# Fitting a minibinder to a bacterial VOC domain-containing protein

The surface this binder covers, on a bacterial VOC domain-containing protein, is made of a helix, short stretches of strand and neighbouring loops. It mixes charged side chains with nonpolar ones.

Target sequence: MHNQMQKILRSRDRKEQETRMSWGLISAMGHIGIQTTKLEESVFDATRILGLRETERTADTVYLAAGNVHHELVYVESDVDGVDSFGLVARDGDALRTIRKRVEDENFRIVSEKPRGAGIEDGFSFVGPEGFVFEIYVGMQENQAPQLSFGPDRYGHINFHPRDVGGMMRFLHRVLDFRLSDVIGDDFAYFMRCNPDHHGIALVRGEGTLHHHAWQTQSIADLGKLGDRLNKLGRDLIWGPVRHGAGHNIAAYFVETSGAVVELYTDLEQIYDDARPPVVWGEDENWYNMWGQYRPLDFRQHGLAPVDLRSVSAARR

Starting binder, 63 residues: MKFSVTDFAKDLNKLEKEGKLTLEEARKILKEHEPDAEKEGLENQYDVVMDSVEEQIKKLRKE

The structures and every change in binding described here come from computational prediction, and none is measured. Each step makes one or two replacements in the baseline, the best design so far. Replacements are always in the binder.

## Polar side chains on binder helices 1 and 3

Q: Would a variant with D to Q at position 51 outcompete the starting design for the target?

A: No, it is predicted to lose. D51, on binder helix 3, hydrogen-bonds to target H173 and forms a salt bridge with target R174. Glutamine can hydrogen-bond but has no charge, so losing the bridge may be the cost. The variant cannot be placed reliably, which leaves this an inference.

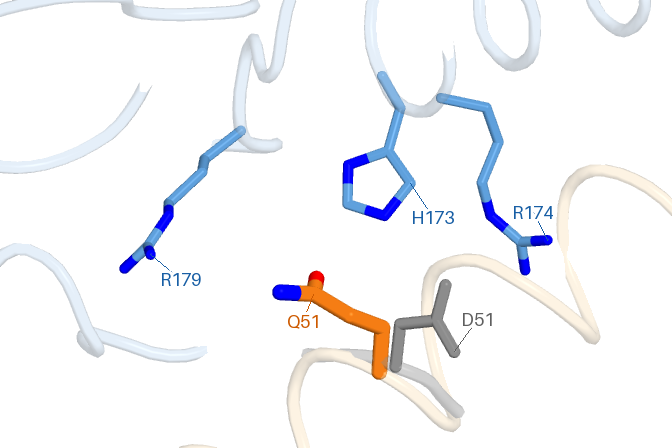
D to Q at position 51, overlaid on the baseline pose, with the old side chain gray, the new one orange and target H173, R174 and R179 blue. The close-ups each come from a single predicted structure, whose polar contacts are dashed; the text goes by what most predictions agree on, which may be fewer bonds.

Q: Is N to V at position 13, with Q to Y at position 45, predicted to improve on the baseline?

A: No, the two come out roughly equal, and the baseline stays. Binder N13, on helix 1, has no lasting contact, while Q45, on helix 3, rests against target Y190 and hydrogen-bonds to it and to the target's G185 backbone. The variant's placement is uncertain, so we cannot tell whether tyrosine makes up for those bonds.

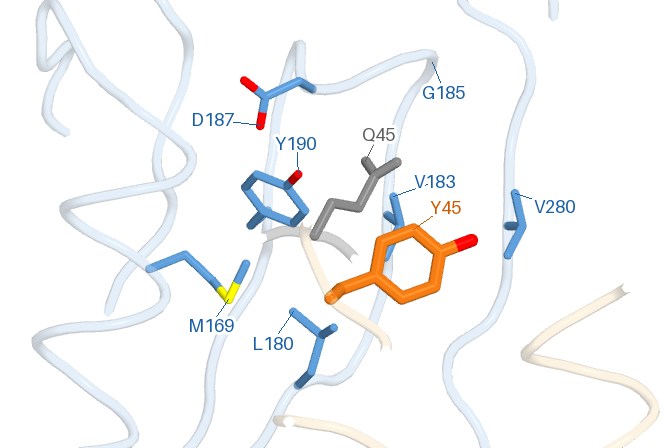
Q to Y at position 45, with target residues including V183, G185, D187 and Y190.

Q: Is E to R at position 16 likely to strengthen binding?

A: No, it is predicted to weaken it. The replacement reverses a charge on helix 1, but binder E16 has no consistent target partner and the variant has no dependable pose. The contacts do not explain the loss.

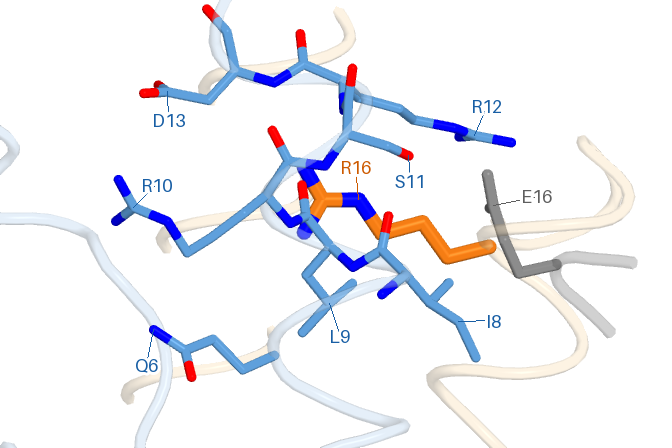
E to R at position 16, overlaid on the baseline pose, with target residues including L9, R10, R12 and D13.

Q: Would Q to A at position 45 let the binder outcompete the baseline?

A: No, it would be expected to lose. Alanine is too short to reach as glutamine does, and its side chain cannot hydrogen-bond to target G185 or Y190. That plausibly accounts for the loss, though the variant's pose is unresolved.

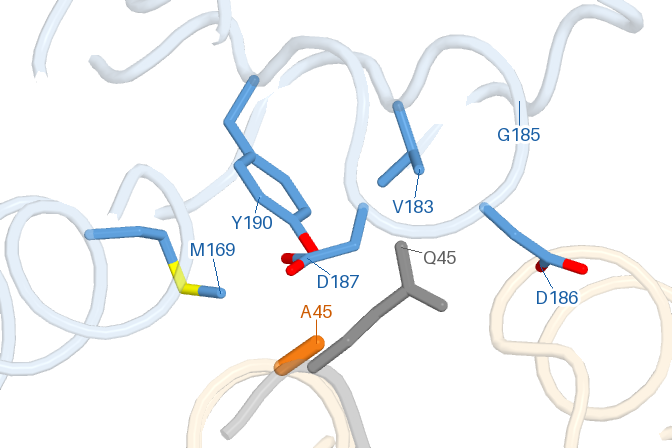
Q to A at position 45, with target residues including G185, D186 and Y190.

## Along helix 3, between the target's helix and its loops

Q: Is D to E at position 47 a predicted improvement?

A: Yes, an improvement. Binder D47 lies against target R170 and forms a salt bridge with it. E47 keeps both interactions and also pairs with target R174, probably because its extra carbon carries the same charge farther. This variant becomes the baseline.

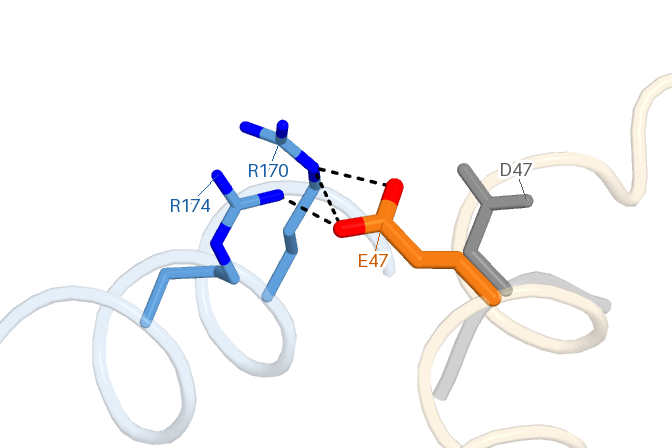
D to E at position 47, with target R170 and R174.

Q: Are E to L at position 16 and V to F at position 53 together likely to strengthen binding?

A: Yes, the predicted gain is large. Binder V53 has no regular partner, whereas F53 lies against target P277, and aromatic rings generally suit proline's nonpolar ring. Position 16 makes no stable contact before or after. Elsewhere, binder T6 gains contact with target G185 and hydrogen bonds to target D186, while binder V5 leaves target V280. Neither replacement can take sole credit, and both carry forward.

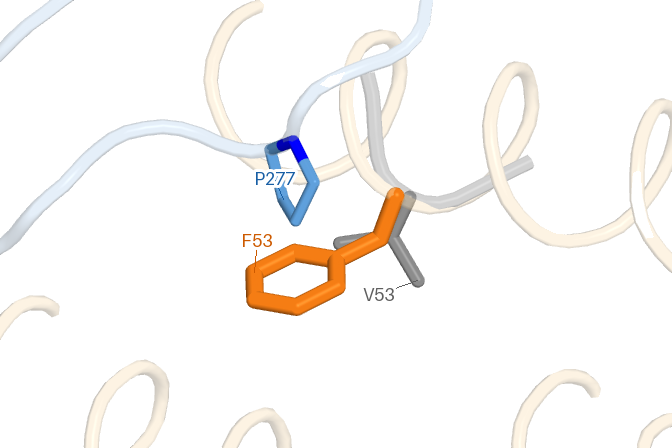
V to F at position 53, with target P277.

Q: Would a variant with N to D at position 44 outcompete this new baseline?

A: No, the prediction has it losing. Binder N44 sits against target G166 and R170. D44 adds a salt bridge to that arginine but loses touch with the glycine. The neutral amide's fit may be worth more here than another charge pair.

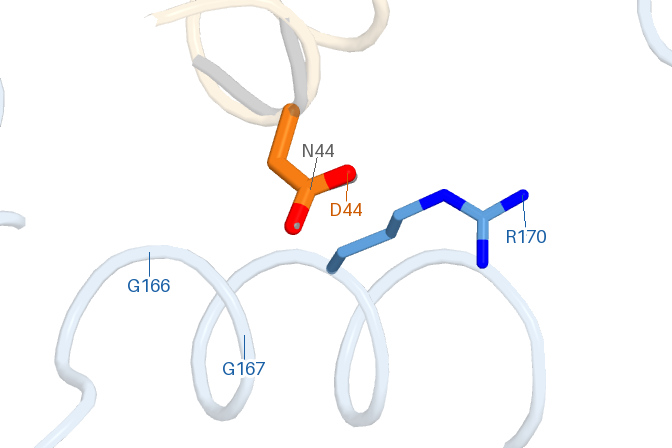
N to D at position 44, with the old binder overlaid on the new pose beside target G166, G167 and R170.

## The target surface around V280 and D186

Q: Does K to V at position 10 improve predicted binding?

A: No, it is a setback. On helix 1, binder K10 lies along target V280 and W281 and forms a salt bridge with target E285. Valine keeps only the V280 contact. The pose shifts, binder T6 stops packing against target D186, and binder Q45 loses a bond to the target's D187 backbone. Lysine's reach and charge both seem useful.

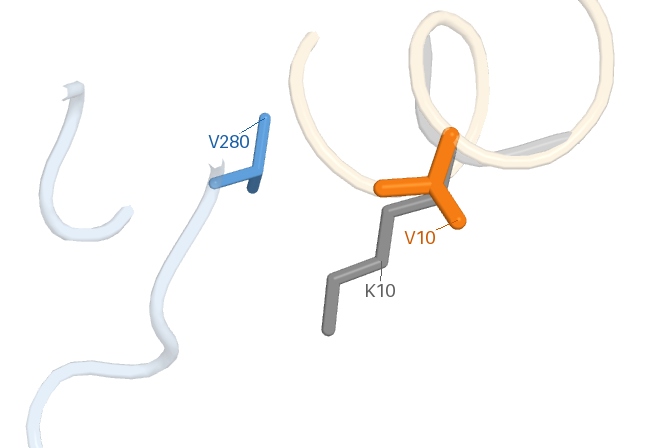
K to V at position 10, with the old binder overlaid on the new pose beside target V280.

Q: Is K to L at position 10, with Q to H at position 45, likely to strengthen binding?

A: No, predicted binding is much weaker. Like valine, leucine keeps target V280 but gives up W281 and E285. Binder H45 still touches target D186 and Y190 and hydrogen-bonds to Y190 and the D187 backbone, but lacks glutamine's bond to the G185 backbone. Binder T6 now bonds there, while no longer packing against target D186. Either replacement, or both, could be responsible.

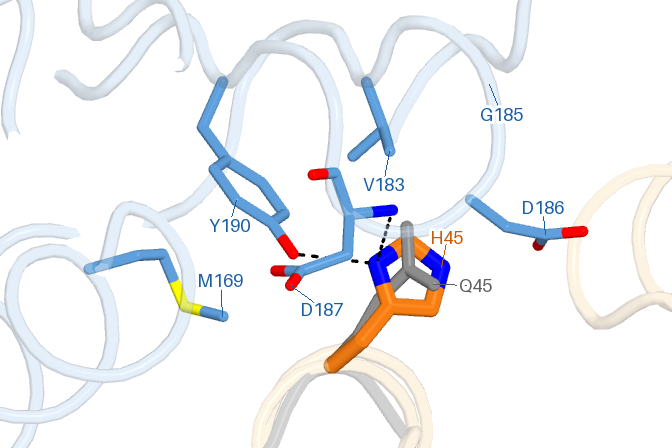
Q to H at position 45, with target residues including G185, D186, D187 and Y190.

Q: Would S to Y at position 4, with Q to R at position 45, outcompete the baseline?

A: No, it is expected to lose by a wide margin. Binder S4, in a loop, hydrogen-bonds to target D186, and binder Q45 bonds to the target backbone on either side of that residue. Larger side chains may crowd this arrangement, but the variant has no trustworthy pose and the two effects cannot be separated.

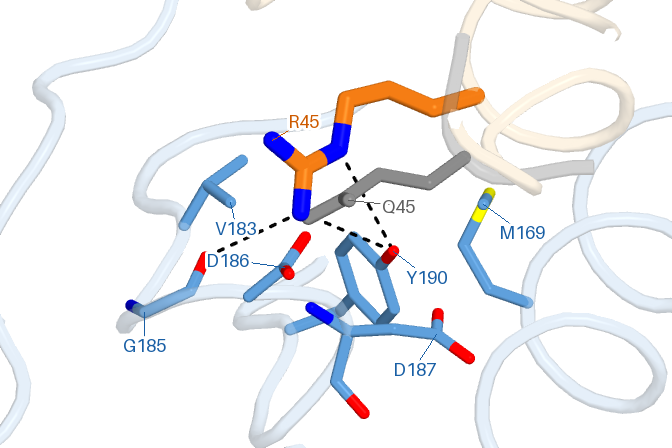
Q to R at position 45, with target residues including G185, D186, D187 and Y190.

## Nonpolar positions on helices 3 and 2

Q: Is V to H at position 48, with D to W at position 51, predicted to be an improvement?

A: No, it is about level, so the baseline stands. Binder V48 nestles among target M169, R170, H173 and L180. Histidine loses R170 but adds a hydrogen bond to the L180 backbone. Binder W51 trades aspartate's polar bonds for packing against target H173 and R179. Binder Q45 and S52 also lose their packing against target D186 and P278, respectively. Gains and losses may cancel.

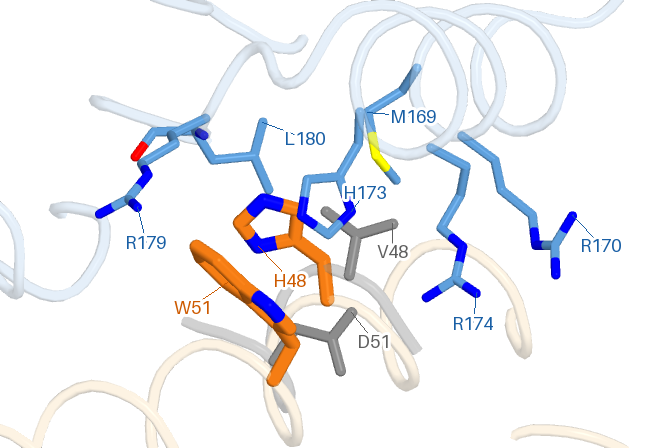
V to H at position 48 and D to W at position 51, with target M169, R170, H173, R174, R179 and L180.

Q: Is L to Y at position 42 likely to strengthen binding?

A: No, modelled binding weakens. Binder L42, on helix 3, touches target D186. Tyrosine reaches D187 as well, and binder Q56 gains contact with target A275. These added contacts do not explain the result, a reminder that touching more of the target need not help.

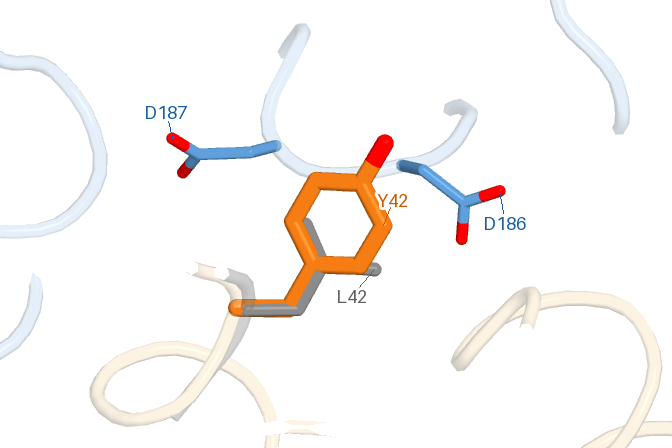
L to Y at position 42, with target D186 and D187.

Q: Would a variant with F to K at position 53 outcompete the baseline?

A: No, it is predicted to fall far behind. Lysine loses the contact with target P277 and finds no other, and the binder adopts a different pose. A flexible, charged chain is probably a poor substitute for a ring against proline.

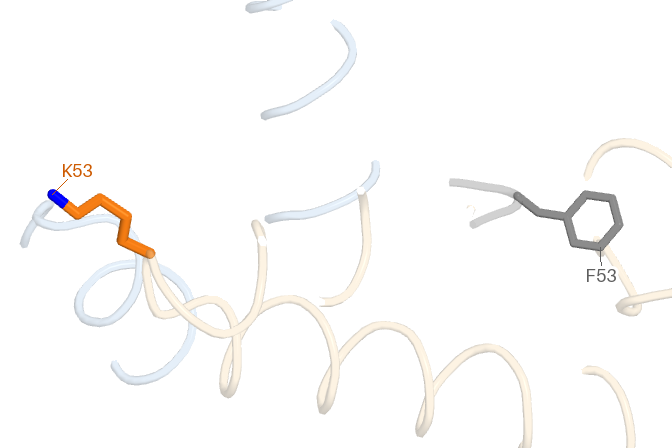
F to K at position 53, with the old binder overlaid on the new pose and no target residue near enough to draw.

Q: Is L to Y at position 30 predicted to improve on the baseline?

A: Yes, and it is carried forward. This helix 2 position has no persistent target contact with either side chain. Elsewhere, binder Q56 gains a hydrogen bond to target D273 and contact with A275, and binder K59 gains a salt bridge to target D274. Binder K10 and S52 lose touch with target W281 and P278, respectively. The effect appears indirect, perhaps through how the helices settle together.

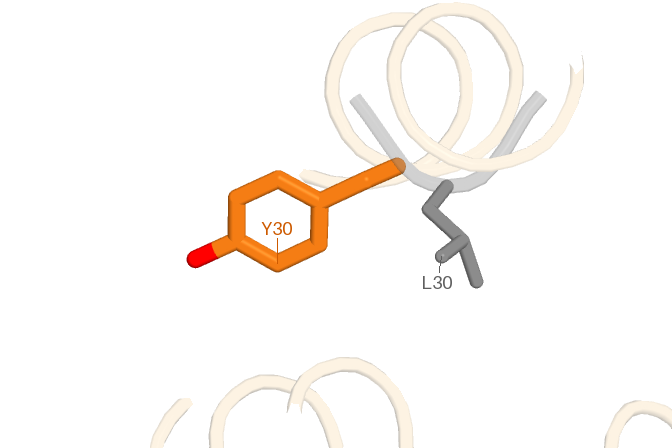
L to Y at position 30, with the old binder overlaid on the new pose and no target residue near enough to draw.

## What the target wants from a binder

The best design combines E to L at position 16, L to Y at position 30, D to E at position 47 and V to F at position 53. It is predicted to bind far better than the start, with a confidently modelled interface.

Its sequence: MKFSVTDFAKDLNKLLKEGKLTLEEARKIYKEHEPDAEKEGLENQYEVVMDSFEEQIKKLRKE

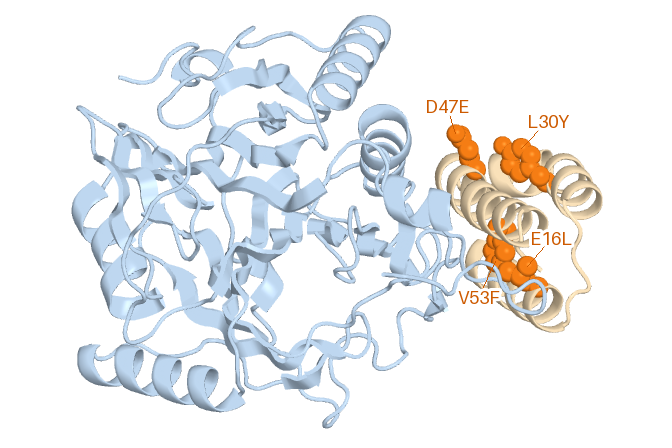
The final complex, with the target pale blue, the binder pale orange and side chains that differ from the start as orange spheres.

The predictions favor an interface carried mainly by binder helix 3. That means glutamate at 47 to span target R170 and R174, an aromatic ring at 53 against target P277, and glutamine at 45 to bond with the target backbone at G185 and D187. Binder S4, V5 and T6 hold target D186, and the long, positive K10 reaches target E285. In the final model, binder L16 also meets target P277, while Y30 seems to help from outside the interface. Binder V48 and D51 sit against the target helix, where histidine and tryptophan together do about as well.

The predictions disfavor lysine at binder position 53, arginine at 16, alanine at 45, glutamine at 51 and a shorter, nonpolar side chain at 10. They also prefer asparagine to aspartate at 44 and leucine to tyrosine at 42, even though each alternative adds an interaction.